User: The target is a putative fimbrial usher from Klebsiella pneumoniae, possibly one domain of it: MSNFWGAVHPTRGAIVRAEYKTAIGHRVLMTLTRPGGKPVPFGAMASLLKSEENASIVGDGGEVLLSGLPQKGTLQVKWGNGQGQETTCRADYIAHKSAGASGLWNATSVCQ

The starting nanobody, numbered sequentially, is: QVQLVESGGGLVQAGDSLRLSCAASGRAISGRIMGWFRQALGKEREFVAVITGNGGFRYYTDSVKGRFTISRDNAKNTVYLQMNSLKPEDTAVYYCARLQILSGNYFRRAEGYAYWGQGTQVTVSS

Here is the predicted structure of the unmutated complex.
Amino acid sequence: MSNFWGAVHPTRGAIVRAEYKTAIGHRVLMTLTRPGGKPVPFGAMASLLKSEENASIVGDGGEVLLSGLPQKGTLQVKWGNGQGQETTCRADYIAHKSAGASGLWNATSVCQ
Amino acid sequence: QVQLVESGGGLVQAGDSLRLSCAASGRAISGRIMGWFRQALGKEREFVAVITGNGGFRYYTDSVKGRFTISRDNAKNTVYLQMNSLKPEDTAVYYCARLQILSGNYFRRAEGYAYWGQGTQVTVSS
Repeated sequence: MSNFWGAVHPTRGAIVRAEYKTAIGHRVLMTLTRPGGKPVPFGAMASLLKSEENASIVGDGGEVLLSGLPQKGTLQVKWGNGQGQETTCRADYIAHKSAGASGLWNATSVCQ
Repeated sequence: QVQLVESGGGLVQAGDSLRLSCAASGRAISGRIMGWFRQALGKEREFVAVITGNGGFRYYTDSVKGRFTISRDNAKNTVYLQMNSLKPEDTAVYYCARLQILSGNYFRRAEGYAYWGQGTQVTVSS
């Protein structure tokens, strides 16, 4: 039924199978807070710590949709006034599949 | 090498709609944050709209909110700007660009962007 996940990808062969581990990735709706419980600010940039390829922008309530994410990992989040003052924090997350039909995963993490 | 090409501009009457396209070479915009800016004669380039690579964040300058819609088709490596209820004040050259500075609030500022296209003229007569 759910054939969206690249069910046509080749199985093992002479080609290195590791190439397919991250090809799909997860869509994760992340809710990010700061120590003390306030949300990460609107407009902050969020990405995987080691890759800015799929960077996204944090909306209201600390919510950000990231794609191509492993089930668990570390985000780097950056915001500031654009004039040399920048705040950076890191958020470790473990994503869980949501109840919805969209293939969306969810995580809540403290960015510190 | 990133190349962006805008198209879809033209001369229209107030109240009309236009859809602008921003076509990228290869996979140059896959996963990238993309923006539309505009520049009216004698004015500085101003922010219009931004979309994230997965489309999960979209944001508009106040003067176009509710009338313009930014979207993307990642399979075609193309970003769109649907412009409805056009006004003479929307007359400008429209540019697309890719966000390069990945730090907060640069998404609304032209200096955060690179790989500017050549622009497409939109003229709205009363």

Where does it sit?

Expert: It covers target strands carrying Met45, Ile57 and Leu65, and neighboring loops. The binder's Ile33, Thr52, Phe57 and Phe107 surround target Ile57, while its Phe57 and Tyr59 meet target Phe42. All structures and effects here come from computation, not experiment.

User: Estimate whether mutating the binder's Asn54 to Gly, in CDR2, improves, impairs or maintains binding.

Expert: It likely maintains it. Hydrogen bonds to target Ser67 and the Leu65 backbone disappear, but new contacts with target Ala55 and Lys78 may compensate. The starting design remains the current lead.

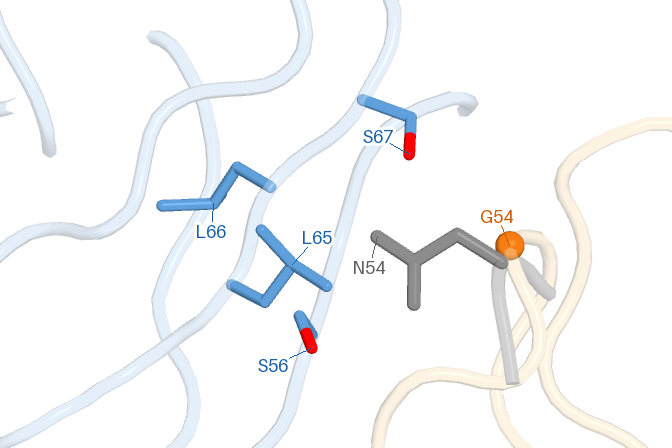
Asn54 to Gly near target Leu65 and Ser67, with the old side chain gray, the new orange and the target blue. The close-ups each come from a single predicted structure, whose polar contacts are dashed; the description keeps to bonds found in a majority of the models.

User: How do Ile33 to Leu in CDR1 and Asn105 to Asp in CDR3 look?

Expert: Poor; predicted binding deteriorates. Leu33 adds target Met45 and Ala55 to its contacts and Asp105 meets target Gly80, but the binder's Phe57 loses target Val58 and Gly59.

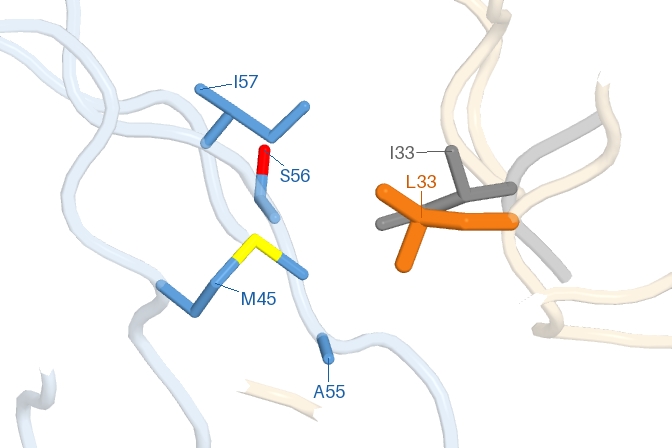
Ile33 to Leu near target Met45, Ala55 and Ile57.

User: Does Ile33 to Leu with Tyr106 to Asn strengthen binding?

Expert: No, predicted binding weakens greatly. The original residues rest on target Ile57 and Gly82, respectively, but the variant cannot be placed reliably.

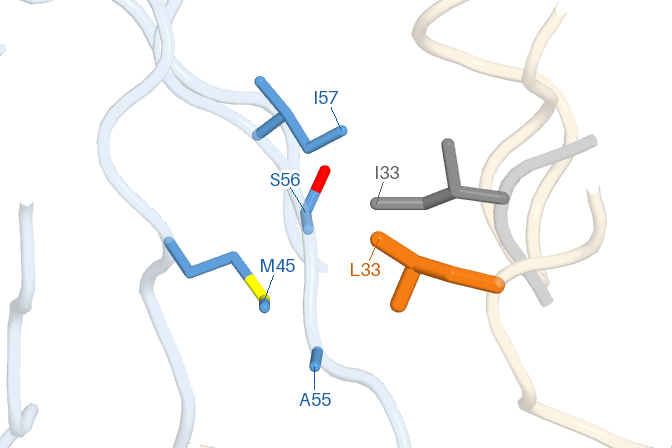
Ile33 to Leu beside target Ala55 and Ile57.

User: What is your estimate for Arg32 to Asn with Ile101 to Met?

Expert: They likely impair binding severely, leaving no dependable pose. Arg32 has no steady contact and Ile101 only grazes target Met45, so contacts don't explain this.

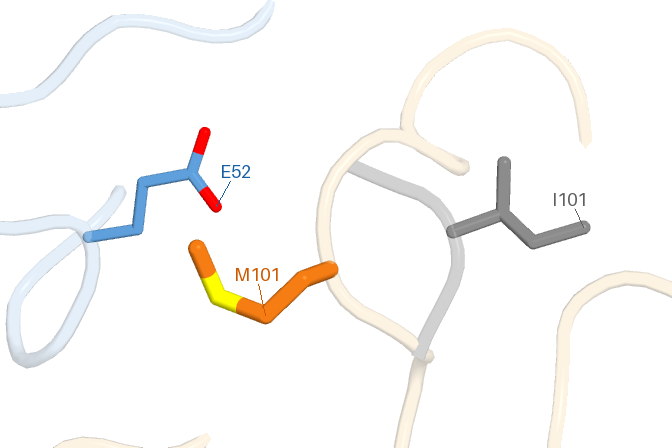
Ile101 to Met near target Glu52, overlaid on the earlier pose.

User: How do Asn54 to Ser and Asn105 to Thr look?

Expert: Unfavorable, with weaker binding expected. Ser54 keeps the hydrogen bond to target Leu65 but loses Ser67. Thr105, like asparagine, only brushes target Gly80.

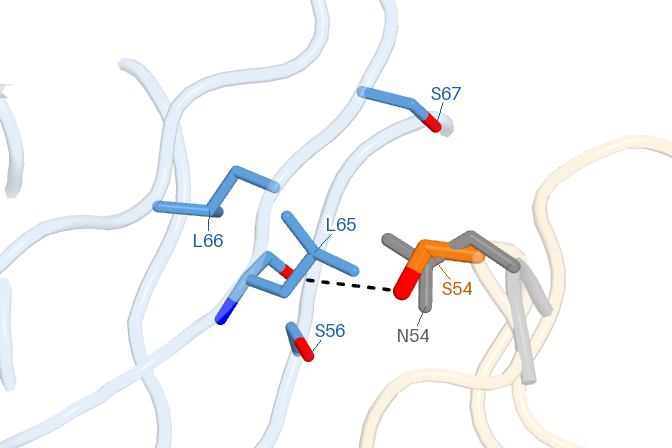
Asn54 to Ser near target Leu65 and Ser67.

User: Does Asn54 to Ser with Arg32 to Lys beat the current lead?

Expert: No, predicted binding roughly matches it. The bond to target Ser67 is again lost, perhaps offset by a new salt bridge from Lys32 to target Glu53.

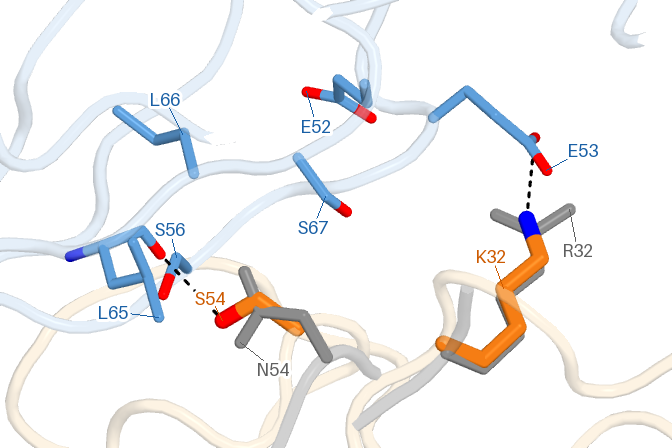
Asn54 to Ser and Arg32 to Lys near target Leu65, Ser67 and Glu53.

User: Estimate the effect of Gln100 to Ala with Ser103 to Arg.

Expert: They likely maintain binding. Neither residue at 100 holds the target, and Arg103 trades serine's hydrogen bond to target Glu86 for a salt bridge, apparently without net benefit.

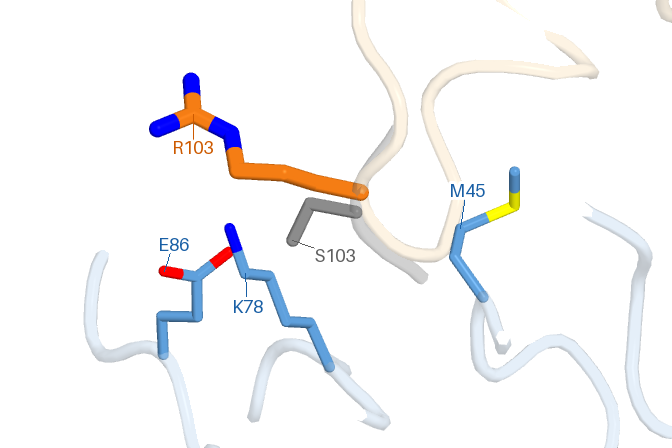
Ser103 to Arg near target Glu86.

User: How does Leu102 to Gln look?

Expert: Poor; modelled binding declines. Leucine lies against target Glu52, whereas glutamine shifts to Met45, where a polar amide may be less comfortable.

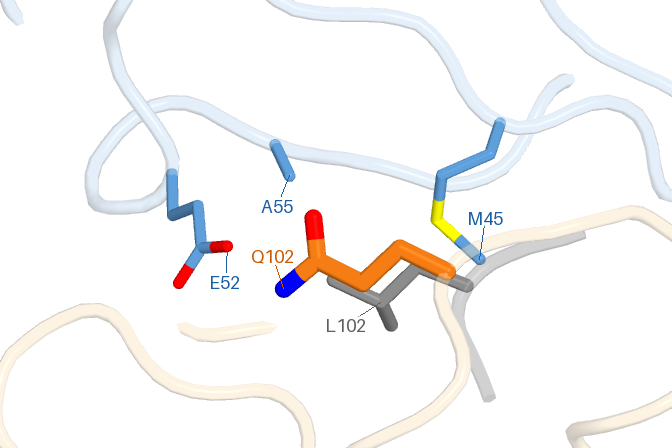
Leu102 to Gln near target Met45 and Glu52.

User: Does Tyr106 to Ile bring stronger binding?

Expert: Yes, stronger binding is predicted, making this the current lead. Tyrosine's contact with target Gly82 goes and isoleucine finds no steady partner, but the binder's Asn105 gains a backbone hydrogen bond with target Gly43. Removing the ring may let CDR3 settle differently.

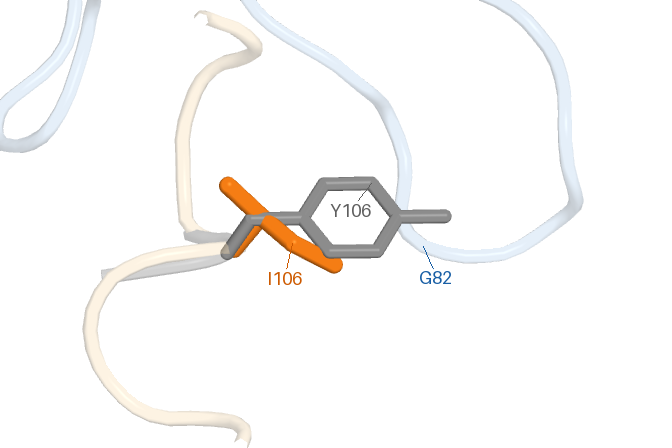
Tyr106 to Ile near target Gly82.

User: From there, estimate Ser103 to Lys with Asn105 to Val.

Expert: They likely improve binding, and both carry forward. Lys103 gives up the hydrogen bond to target Glu86. Val105 exchanges hydrogen bonds to target Gly43 and Gly80 for packing against Met45, Lys78, Trp79 and Glu86, while the binder's Ile101 gains a backbone hydrogen bond to target Glu52. Burying valine is a plausible cause, though this step cannot separate the mutations.

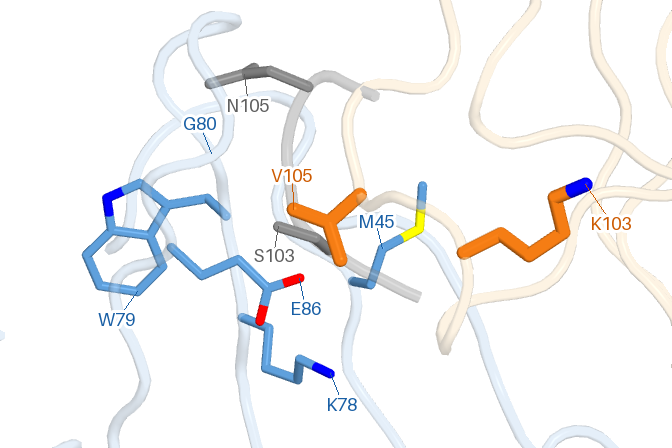
Asn105 to Val and Ser103 to Lys near target Lys78, Trp79 and Glu86, with the old binder overlaid on the new pose.

User: How does Ile33 to Leu look alone?

Expert: Very poor; predicted binding collapses, with no trustworthy pose. Isoleucine now lies across target Ala55, Ser56 and Ile57. Leucine is equally hydrophobic but branches farther from the backbone, so shape probably matters.

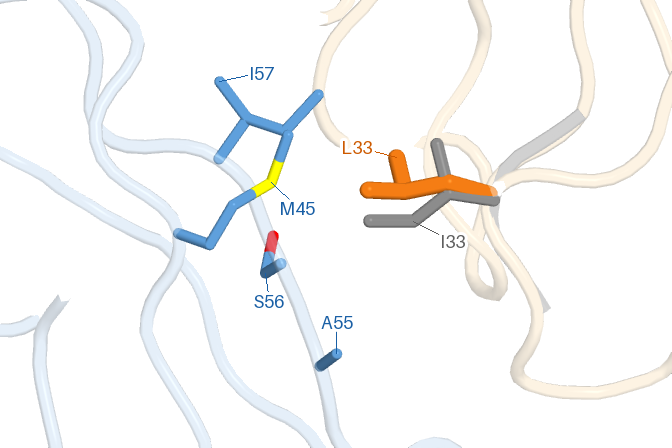
Ile33 to Leu near target Ala55, Ser56 and Ile57, overlaid on the earlier pose.

User: Does Phe57 to Ile with Leu102 to Gln strengthen binding?

Expert: No, computed binding is far weaker and the pose uncertain. The binder's Phe57 spans target Phe42, Ile57, Val58 and Gly59, a surface isoleucine may not cover. Leu102 only skims target Glu52 and Lys78, but glutamine there is already unfavorable alone.

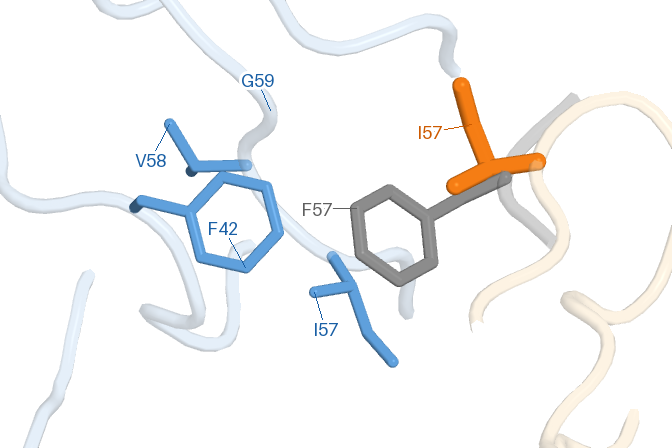
Phe57 to Ile near target Phe42 and Ile57, overlaid on the earlier pose.

User: Estimate Leu99 to Met with Ile106 to Tyr.

Expert: They likely impair binding. Either residue at 99 contacts target Met45. Ile106 now sits against target Gly80, whereas tyrosine only grazes that region, suggesting a looser fit.

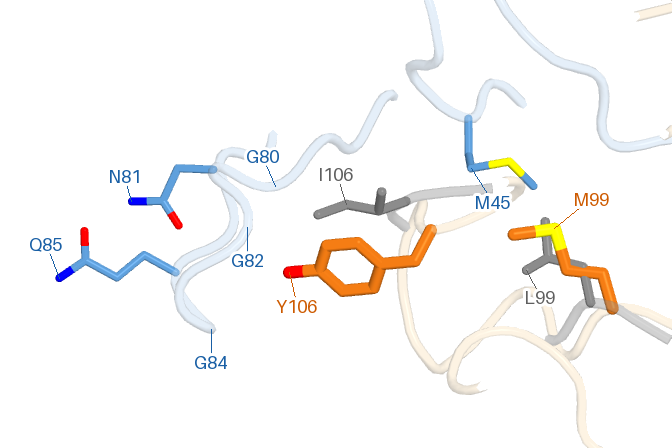
Ile106 to Tyr and Leu99 to Met near target Gly80 and Met45.

User: How do Gly56 to Arg and Phe107 to Ile look?

Expert: Very poor, with much weaker predicted binding and no reliable placement. Gly56 hardly reaches target Leu65, while Phe107 covers target Phe42, Gly43 and Ile57. Losing that ring could be costly, as could adding a long, charged side chain.

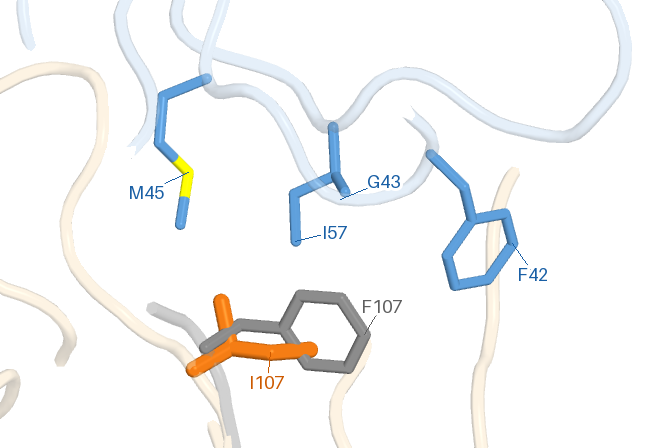
Phe107 to Ile near target Phe42, Gly43 and Ile57, overlaid on the earlier pose.

User: Does Gln100 to Tyr with Val105 to Thr beat the current lead?

Expert: No, predicted binding drops sharply. Position 100 brushes target Glu52 either way. Thr105 loses valine's packing on target Met45, Lys78, Trp79 and Glu86, and the binder's Ile101 lets go of target Met45 and Glu52. Threonine swaps a methyl for a hydroxyl, suggesting this spot prefers nonpolar groups.

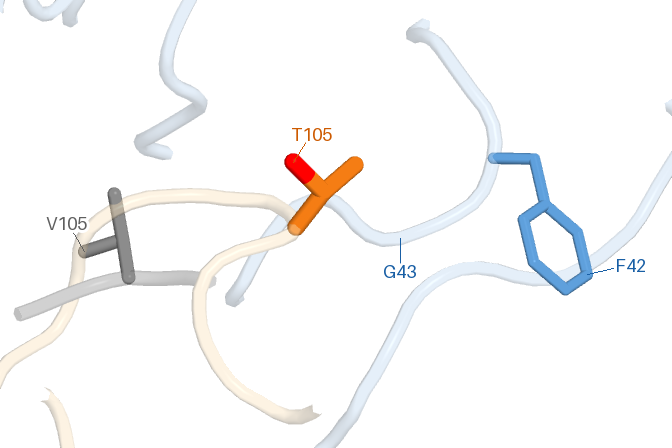
Val105 to Thr near target Phe42 and Gly43, with the old binder overlaid on the new pose.

User: Estimate Asn54 to Gly with Tyr59 to Arg.

Expert: They likely impair binding severely, and no convincing pose emerges. The binder's Asn54 hydrogen-bonds to target Leu65 and Ser67, and its Tyr59 meets target Phe42. Gly54 is tolerated in the starting design, so suspicion falls on losing the ring, although the background differs.

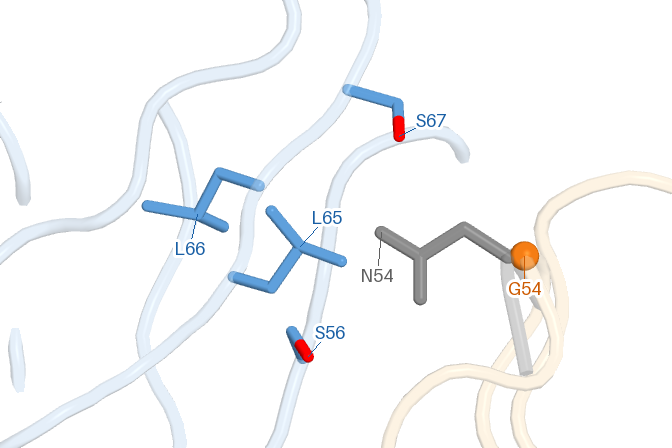
Asn54 to Gly near target Leu65 and Ser67, overlaid on the earlier pose.

User: How do Lys103 to Ser and Ile106 to Tyr look?

Expert: Very poor; modelled binding falls steeply. Ser103 only grazes target Glu86, Tyr106 loses target Gly80, and the binder's Val105 slips off target Lys78 and Trp79. Valine's fit seems to depend on its neighbors, even though Lys103 has no steady contact itself.

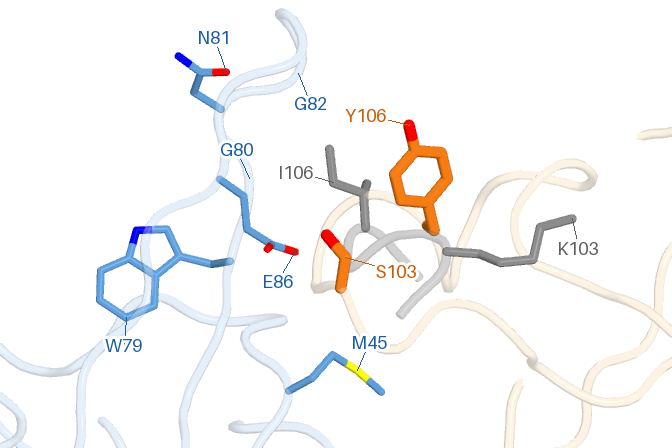
Ile106 to Tyr and Lys103 to Ser near target Gly80 and Glu86.

User: Does Gly56 to His with Leu102 to Ala bring stronger binding?

Expert: Yes, much stronger binding is predicted, and both are kept. His56 rests on target Leu65, which glycine hardly reaches. Ala102 replaces leucine's glancing contacts with a backbone hydrogen bond to target Glu52, perhaps because its smaller side chain allows a closer approach. Either mutation could drive the gain.

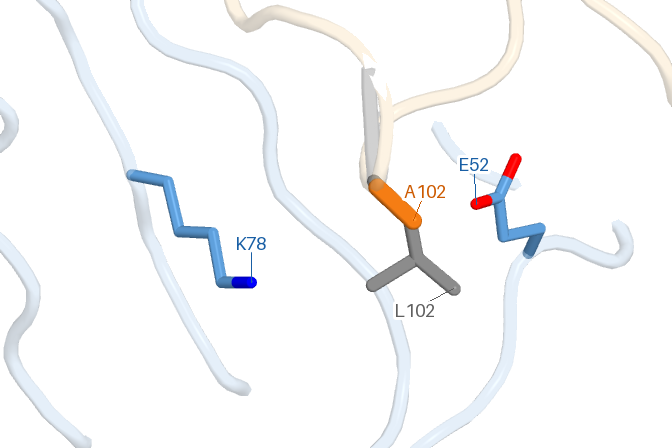
Leu102 to Ala near target Glu52 and Lys78.

User: Which design is best overall?

Expert: That one, combining His56, Ala102, Lys103, Val105 and Ile106. It has a confidently modelled interface and far better predicted binding than the start: QVQLVESGGGLVQAGDSLRLSCAASGRAISGRIMGWFRQALGKEREFVAVITGNGHFRYYTDSVKGRFTISRDNAKNTVYLQMNSLKPEDTAVYYCARLQIAKGVIFRRAEGYAYWGQGTQVTVSS

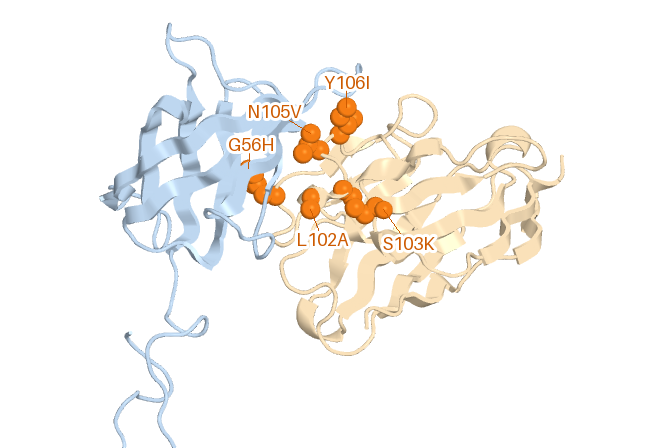
The final complex, with the target pale blue, the binder pale orange and changed side chains as orange spheres.

User: What does this target want from a binder?

Expert: The predictions favor a hydrophobic core around target Phe42, Met45 and Ile57, supplied by the binder's Ile33, Leu99 and aromatic residues at 57, 59 and 107. In CDR2, they favor His56 against target Leu65, beside the more replaceable Asn54. In CDR3, they favor small Ala102 by target Glu52, nonpolar Val105 against target Lys78 and Trp79, and Lys103 and Ile106 nearby.

They disfavor Leu33, Gln102 and Tyr106, each tested alone against an alternative. Thr105 and replacing the core aromatics also look risky, though that evidence comes from paired mutations. Added salt bridges show no clear predicted advantage.